User: The target is a LytTR family DNA-binding domain-containing protein from Prolixibacteraceae.

Target sequence: MPDFNTFIIDDEPDAGHLLKSLMEEFPAIQVKQIFIDALKALDVVIMEQPRVIFLDIDMPEISGLEFLLQVNKFSPDTKVVFVTAFKNYALEALQNNAFDFICKPISREELRRVVYKIIASVKQESNKTTKDTPQRVLLKTAEGHHYVSVENVLYLEADSNYTNLVLKDGKRLLSSVNLGRIHNQFPKEEFVRISRKHIINKNYLTFMNFCKHYCLVSDNGEEYKLEVSLKMKDLKRELE

Starting minibinder: MKLTPEEEEKVAYAAELMREYIRKNGKNFRGIVKYLKEEKGITLTQKERLALLTARIEFVLEMRAQ

Structure prediction before any mutation:
Amino acid sequence: MPDFNTFIIDDEPDAGHLLKSLMEEFPAIQVKQIFIDALKALDVVIMEQPRVIFLDIDMPEISGLEFLLQVNKFSPDTKVVFVTAFKNYALEALQNNAFDFICKPISREELRRVVYKIIASVKQESNKTTKDTPQRVLLKTAEGHHYVSVENVLYLEADSNYTNLVLKDGKRLLSSVNLGRIHNQFPKEEFVRISRKHIINKNYLTFMNFCKHYCLVSDNGEEYKLEVSLKMKDLKRELE
Amino acid sequence: MKLTPEEEEKVAYAAELMREYIRKNGKNFRGIVKYLKEEKGITLTQKERLALLTARIEFVLEMRAQ
Repeated sequence: MPDFNTFIIDDEPDAGHLLKSLMEEFPAIQVKQIFIDALKALDVVIMEQPRVIFLDIDMPEISGLEFLLQVNKFSPDTKVVFVTAFKNYALEALQNNAFDFICKPISREELRRVVYKIIASVKQESNKTTKDTPQRVLLKTAEGHHYVSVENVLYLEADSNYTNLVLKDGKRLLSSVNLGRIHNQFPKEEFVRISRKHIINKNYLTFMNFCKHYCLVSDNGEEYKLEVSLKMKDLKRELE
Repeated sequence: MKLTPEEEEKVAYAAELMREYIRKNGKNFRGIVKYLKEEKGITLTQKERLALLTARIEFVLEMRAQ
């Protein structure tokens, strides 16, 4: 499991320690140091090139924005997340290439969202260095955003205005995005809508009965029988 | 955030004074800015201050590379 060397930079020590304690639920995040002196922190960030920093925007002597500009120049792969009491700073931070922001008081939900975004971003960077990079889709769920590898999805199932993703090895994930909209996030050449309720991954389609209007989606001996309501002509064209 | 030629000359001069200050007193940026203002009469705009901060980082990196 990758460990992300993380610094916290906040001139209020209690705030830095609170954030560190909240991060204990995320094994991927390893807080290496908490800094209260922004200029000292900047020197260490430039030298050690941590994967992630959590940075208070409103600090004496050097603002968080000034800090961000230096990090972007000298440690461009470092992900800078602002922690701010004021939402109006968030737009300016993002316009200057901050990775994300968290509003004070820090909630577990906001922190989880940002941490999962960091994890997803690091995985994407790693995949760019390989020839066989798998496609991934970032899905909105009730607990935040969750990356799903396209190759792990067997089929999608409508659940009112939500979508169940049925994954390999019997796993399921509930997205807060409806079936029609979530389809747009998946490769259309591989994901075919077969009814009002279902979109299948063609790569796992093992049997199609046009006369009786069903198909089988299969993975490692697990079979899923799904009703098909598309006309045979249209469905054959989509499955070619 | 391009500097004018006049701003570039001002920052370059400030950077030379800064390098001398760091060799004798340390690399604290607040101290450097205060020294420039109070002892050298140099008051920096925010654009010039950011350029000086960049020059400070470059100098610190040069010192560690030796």

The structures and the effects of all substitutions are computed predictions, not measurements. What does L50N/R56T do in the binder?

Expert: Predicted affinity is essentially unchanged, so the starting design remains the parent. N50 keeps leucine's contact with target E66 and adds I62, while T56 trades a salt bridge to target D43 for packing against L39.

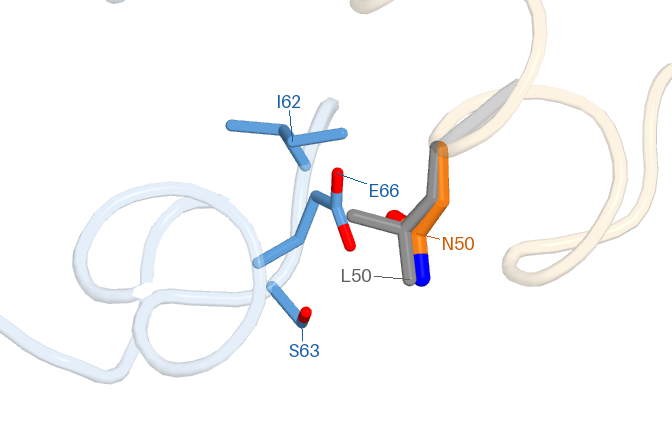
L50N beside target I62, S63 and E66, with the old side chain gray, the new one orange and target residues blue. Dashes in these pictures mark polar contacts in a single prediction; the description keeps to bonds found in a majority of the models.

User: What about L53I/L61V?

Expert: The modelled interface deteriorates. In the parent, L53 touches target L42, I62 and Q70, and L61 covers target I46 and F74. Beta-branched replacements may fit less well, but the candidate has no reliable pose to check.

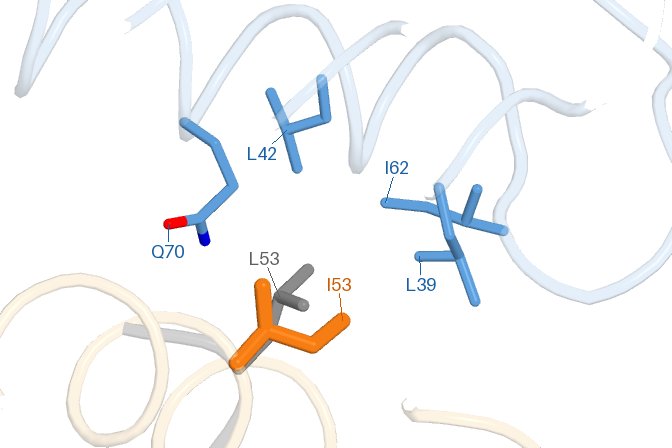
L53I among target L39, L42, I62 and Q70.

User: How does F29L/I57V fare?

Expert: It is predicted to stabilize the complex and becomes the parent. L29 still meets target L39, while V57 keeps target L42, I46 and F74 but loses Q70. Binder V60 now reaches target D43, so the smaller side chains may let the helices settle closer.

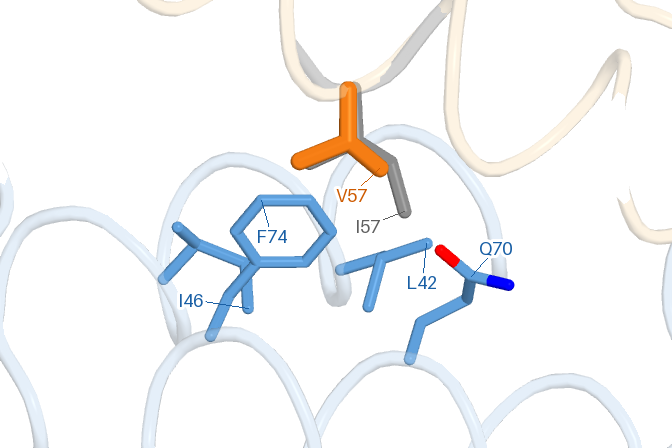
I57V with target L42, I46, Q70 and F74.

User: And R49L/R64K?

Expert: Predicted affinity falls sharply, and the binder cannot be placed with confidence. Leucine cannot reproduce R49's salt bridge to target E66 or its hydrogen bond to the E61 backbone. That is a plausible cause, though R64, which touches target M47, changes too.

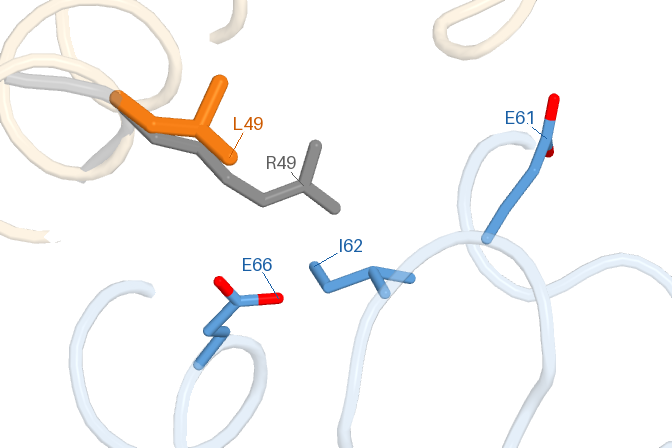
R49L near target E61, I62 and E66.

User: What does L50N do alone?

Expert: It is computed to be favorable and is carried forward. Leucine's packing against target E66 and L69 gives way to a backbone hydrogen bond to target Q70, and binder Q46 gains a hydrogen bond to target E66. R56T may mask this benefit in the earlier pairing, although the parents differ.

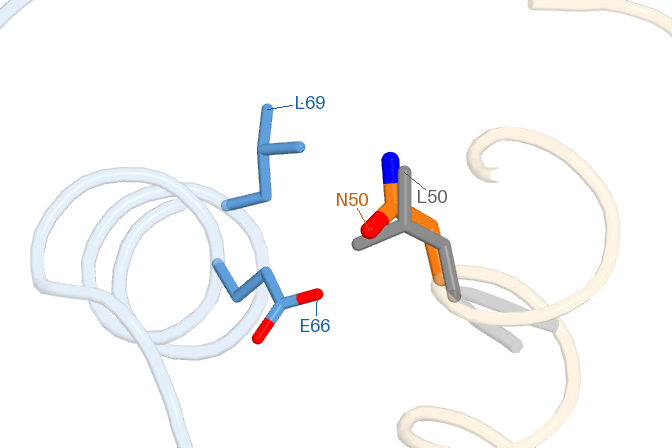
L50N alongside target E66 and L69.

User: What happens with R49Y?

Expert: It is predicted to destabilize the complex severely, leaving no dependable pose. This isolates binder position 49. Tyrosine can donate a hydrogen bond, but arginine's charge and reach probably suit the target's acidic E61 and E66 much better.

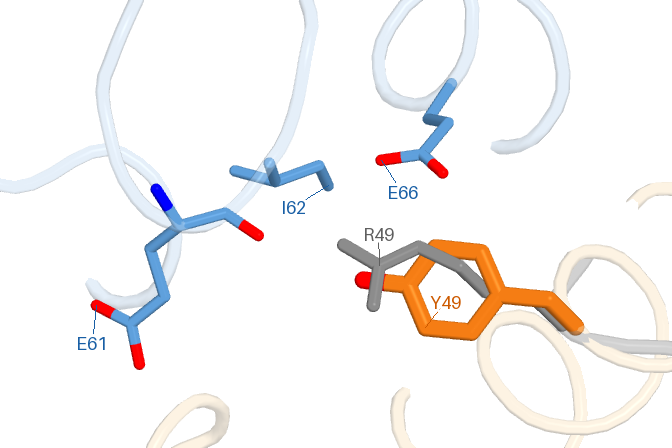
R49Y beside target E61, I62 and E66.

User: How about L29Q/R30K/E58K/L61F?

Expert: The modelled interface deteriorates badly. In the parent, L29 and R30 make backbone hydrogen bonds to target E61, L29 touches target L39, and E58 and L61 lean on target F74. With both patches altered and the placement uncertain, no single substitution can be blamed.

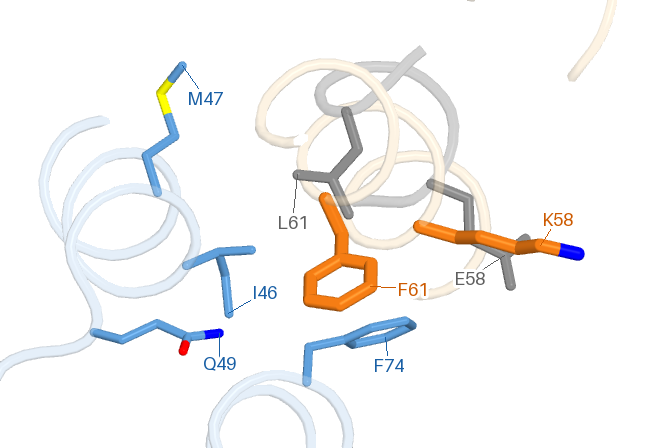
L61F and E58K with target I46, M47, Q49 and F74.

User: What comes of N28D/Q46K/L53V/R64M?

Expert: This candidate is computed to be highly unfavorable, with no trustworthy pose. The parent's N28 and Q46 hydrogen-bond to target E61 and E66, while L53 and R64 supply packing. D28 might repel target E61, but its effect cannot be separated from the others.

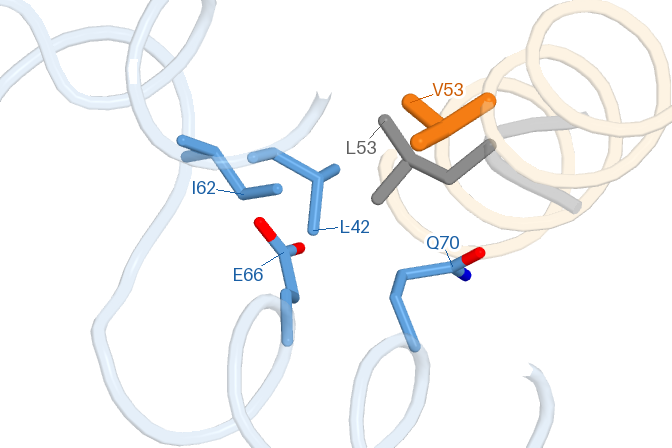
L53V among target L42, I62, E66 and Q70.

User: And T54L?

Expert: Predicted affinity drops steeply. Binder T54 hydrogen-bonds to target Q70 and K73 and rests against F74. Leucine removes the hydroxyl and adds bulk, either of which might explain why no clear pose emerges.

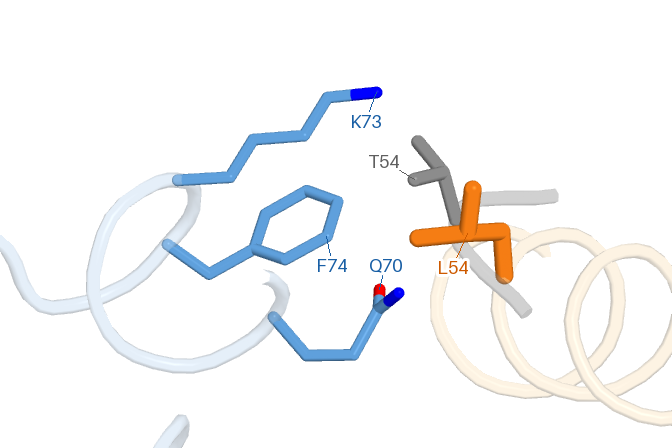
T54L near target Q70, K73 and F74.

User: What is the effect of V60A?

Expert: It is predicted to destabilize the complex. Valine sits against target D43, which alanine only grazes. Binder L29 and R30 also lose their backbone hydrogen bonds to target E61, suggesting that V60 helps set how the whole binder sits.

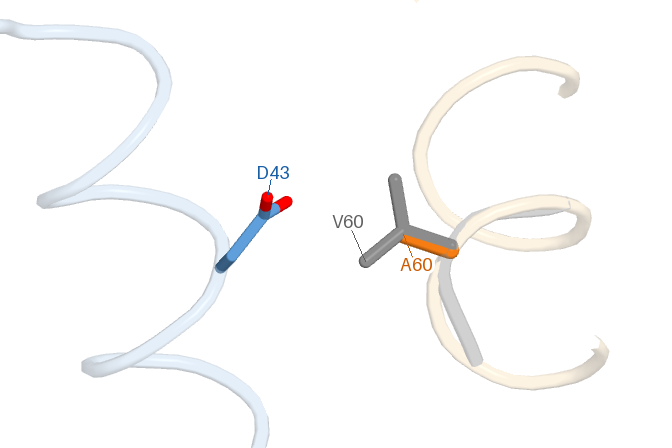
V60A beside target D43.

User: How does R49K/L53V compare with the parent?

Expert: The modelled interface deteriorates greatly, and the binder's position is unresolved. Lysine keeps R49's charge but lacks the guanidinium group that may be needed to span target E61 and E66. Shortening L53, which meets target I62, E66 and Q70, could also contribute.

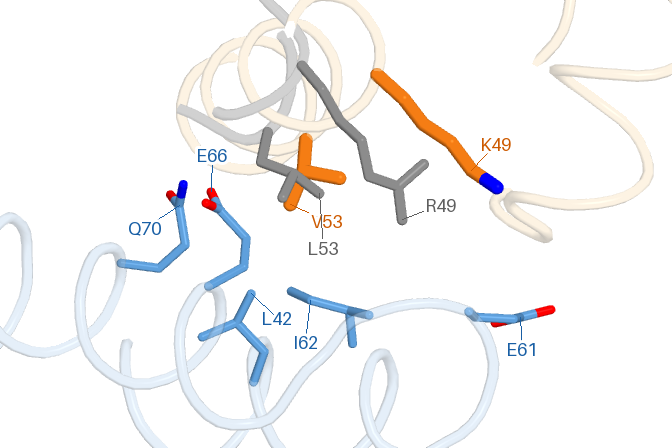
L53V and R49K with target L42, E61, I62, E66 and Q70.

User: What about L29A/L53V/L61E/R64A?

Expert: It is computed to be strongly unfavorable and yields no credible pose. The substitutions trim side chains that touch target L39, I62 and M47, and put a charge where L61 meets target I46 and F74. Lost hydrophobic packing is a likely explanation.

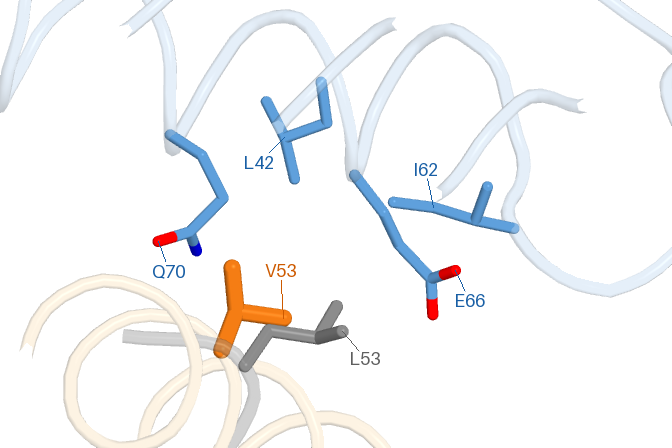
L53V near target L42, I62, E66 and Q70.

User: What does K27M/R56Y do?

Expert: Predicted affinity rises sharply, making this the parent. Both old residues form salt bridges with target D43. Now M27 lies against target D43, I46 and M47, and Y56 hydrogen-bonds to D43. The pose shifts: binder L29 leaves target E61 for L42 and D43, and binder R30 gains a salt bridge to target D37. Methionine plausibly suits this hydrophobic patch better than lysine, though the gain belongs to the pair.

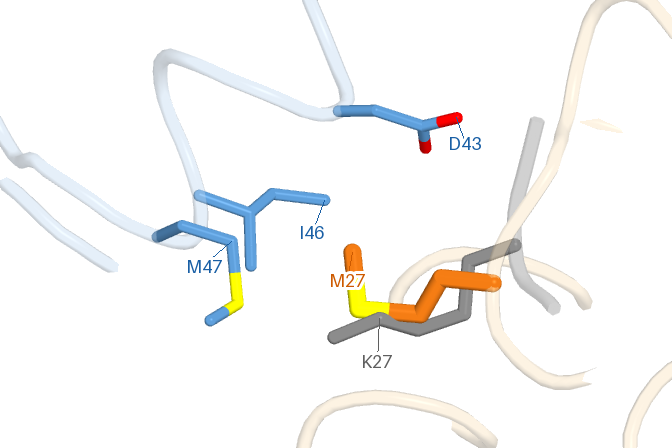
K27M with target D43, I46 and M47.

User: And Q46K/L53V/T54A/E58D?

Expert: The modelled interface improves, and all four substitutions are kept. Where Q46 only brushes target S63, K46 forms a salt bridge with target D58, hydrogen-bonds to the M59 backbone and lies along P60, I62 and S63. The binder's own D58 pairs with target K73, whereas E58 has no lasting partner.

These gains may outweigh the losses, since V53 retains only target I62 and A54 gives up threonine's hydrogen bond to target Q70. Q46K and L53V also appear in unfavorable candidates, so their effects probably depend on the pose and the accompanying substitutions.

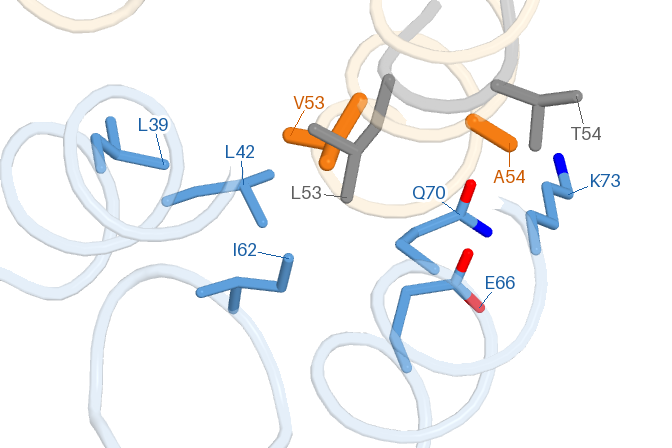
L53V and T54A among target L39, L42, I62, E66, Q70 and K73.

User: How does R30K/Y56W fare?

Expert: It is predicted to destabilize the complex greatly. R30 forms salt bridges with target D37 and E61 and touches L39 and K40, while K30 keeps only D37. W56 exchanges tyrosine's hydrogen bond to target D43 for packing against L42 and I46, and binder M27 loses target D43 and I46. Either substitution could be responsible.

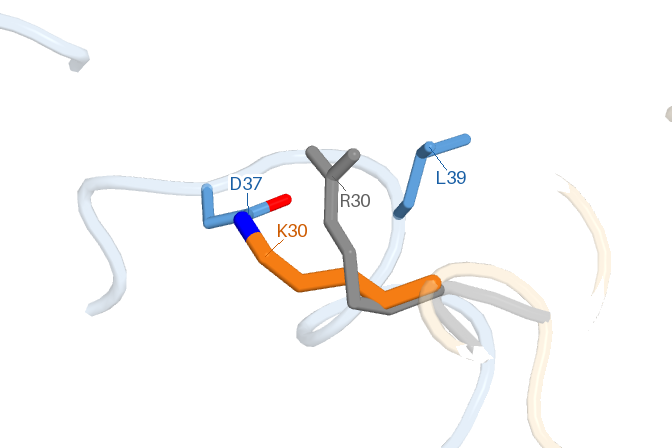
R30K beside target D37 and L39.

User: What about R30A/Y56H?

Expert: Predicted affinity falls a long way. H56 preserves the hydrogen bond to target D43, but A30 touches only target K40. Losing arginine's salt bridges seems the likelier cause, though the pair does not isolate it.

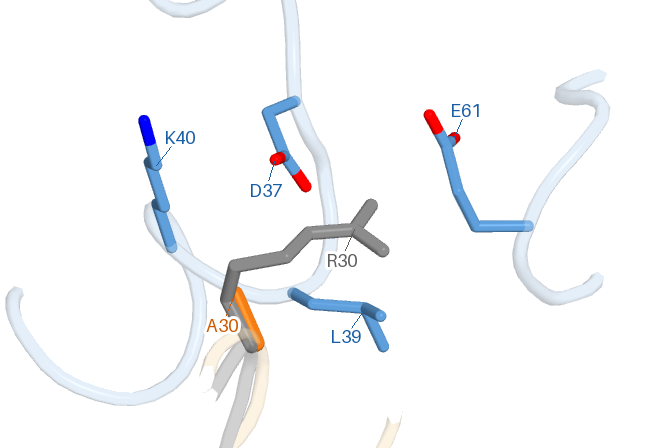
R30A with target D37, L39, K40 and E61.

User: And R30N by itself?

Expert: It is computed to be very unfavorable. N30 hydrogen-bonds to target D37 and touches L39, but both salt bridges disappear. A short, neutral side chain apparently cannot replace arginine between target D37 and E61.

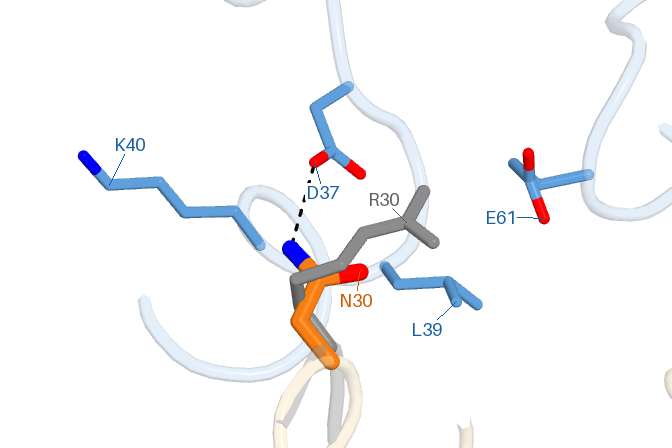
R30N near target D37, L39, K40 and E61.

User: What happens with R30E/D58A?

Expert: The modelled interface deteriorates. E30 replaces arginine's bridges with a like charge near target D37, and binder A58 loses the salt bridge to target K73. E30 does pair with target K40, which may explain why the decline is milder than with R30N.

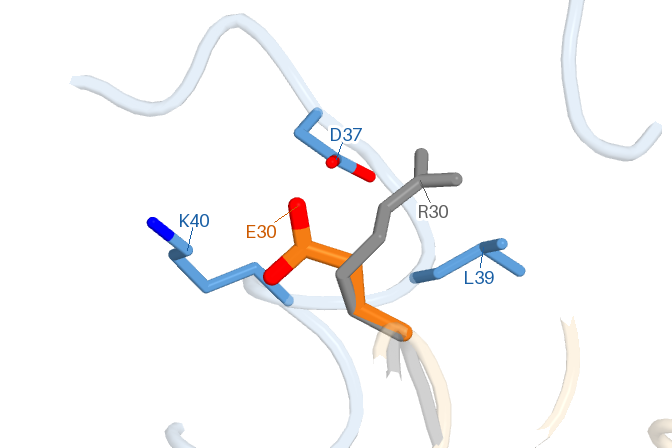
R30E beside target D37, L39 and K40.

User: Which design comes out best overall?

Expert: The candidate carrying K27M/F29L/Q46K/L50N/L53V/T54A/R56Y/I57V/E58D, whose modelled interface is confident and far better than the starting one.

Its sequence: MKLTPEEEEKVAYAAELMREYIRKNGMNLRGIVKYLKEEKGITLTKKERNALVAAYVDFVLEMRAQ

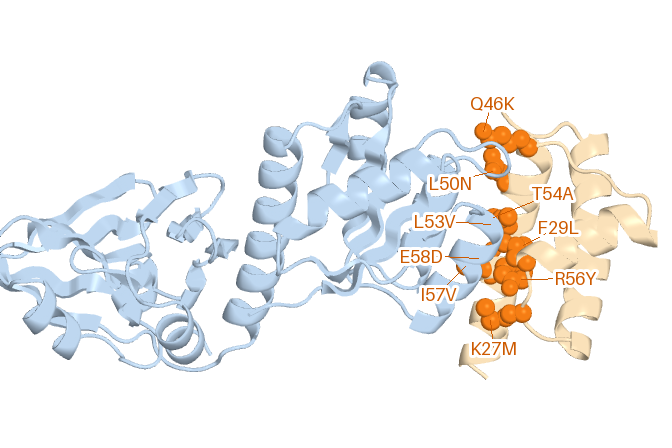
The whole final complex, with the target pale blue, the binder pale orange and side chains that differ from the start as orange spheres.

User: What does this target want from a binder?

Expert: The predictions favor long, positive side chains facing the target's acidic loops. Binder R30 spans target D37 and E61, R49 holds the target's E61 backbone, and K46 reaches target D58. Evidence is strongest for the arginines, since every candidate replacing either fares worse.

Along the target's helices, they favor moderately sized hydrophobic residues: M27 against target I46 and M47, L29 against target L39 and L42, and V57 and L61 against target F74. Polar contacts complete the interface, with Y56 bonding to target D43, N50 to the target's S63 backbone, and binder D58 pairing with target K73.

They argue against replacing either arginine and, at least in the earlier pose, against leucine at binder position 54 or alanine at 60. Substitutions that help as a group are best kept together, because their separate effects remain unresolved.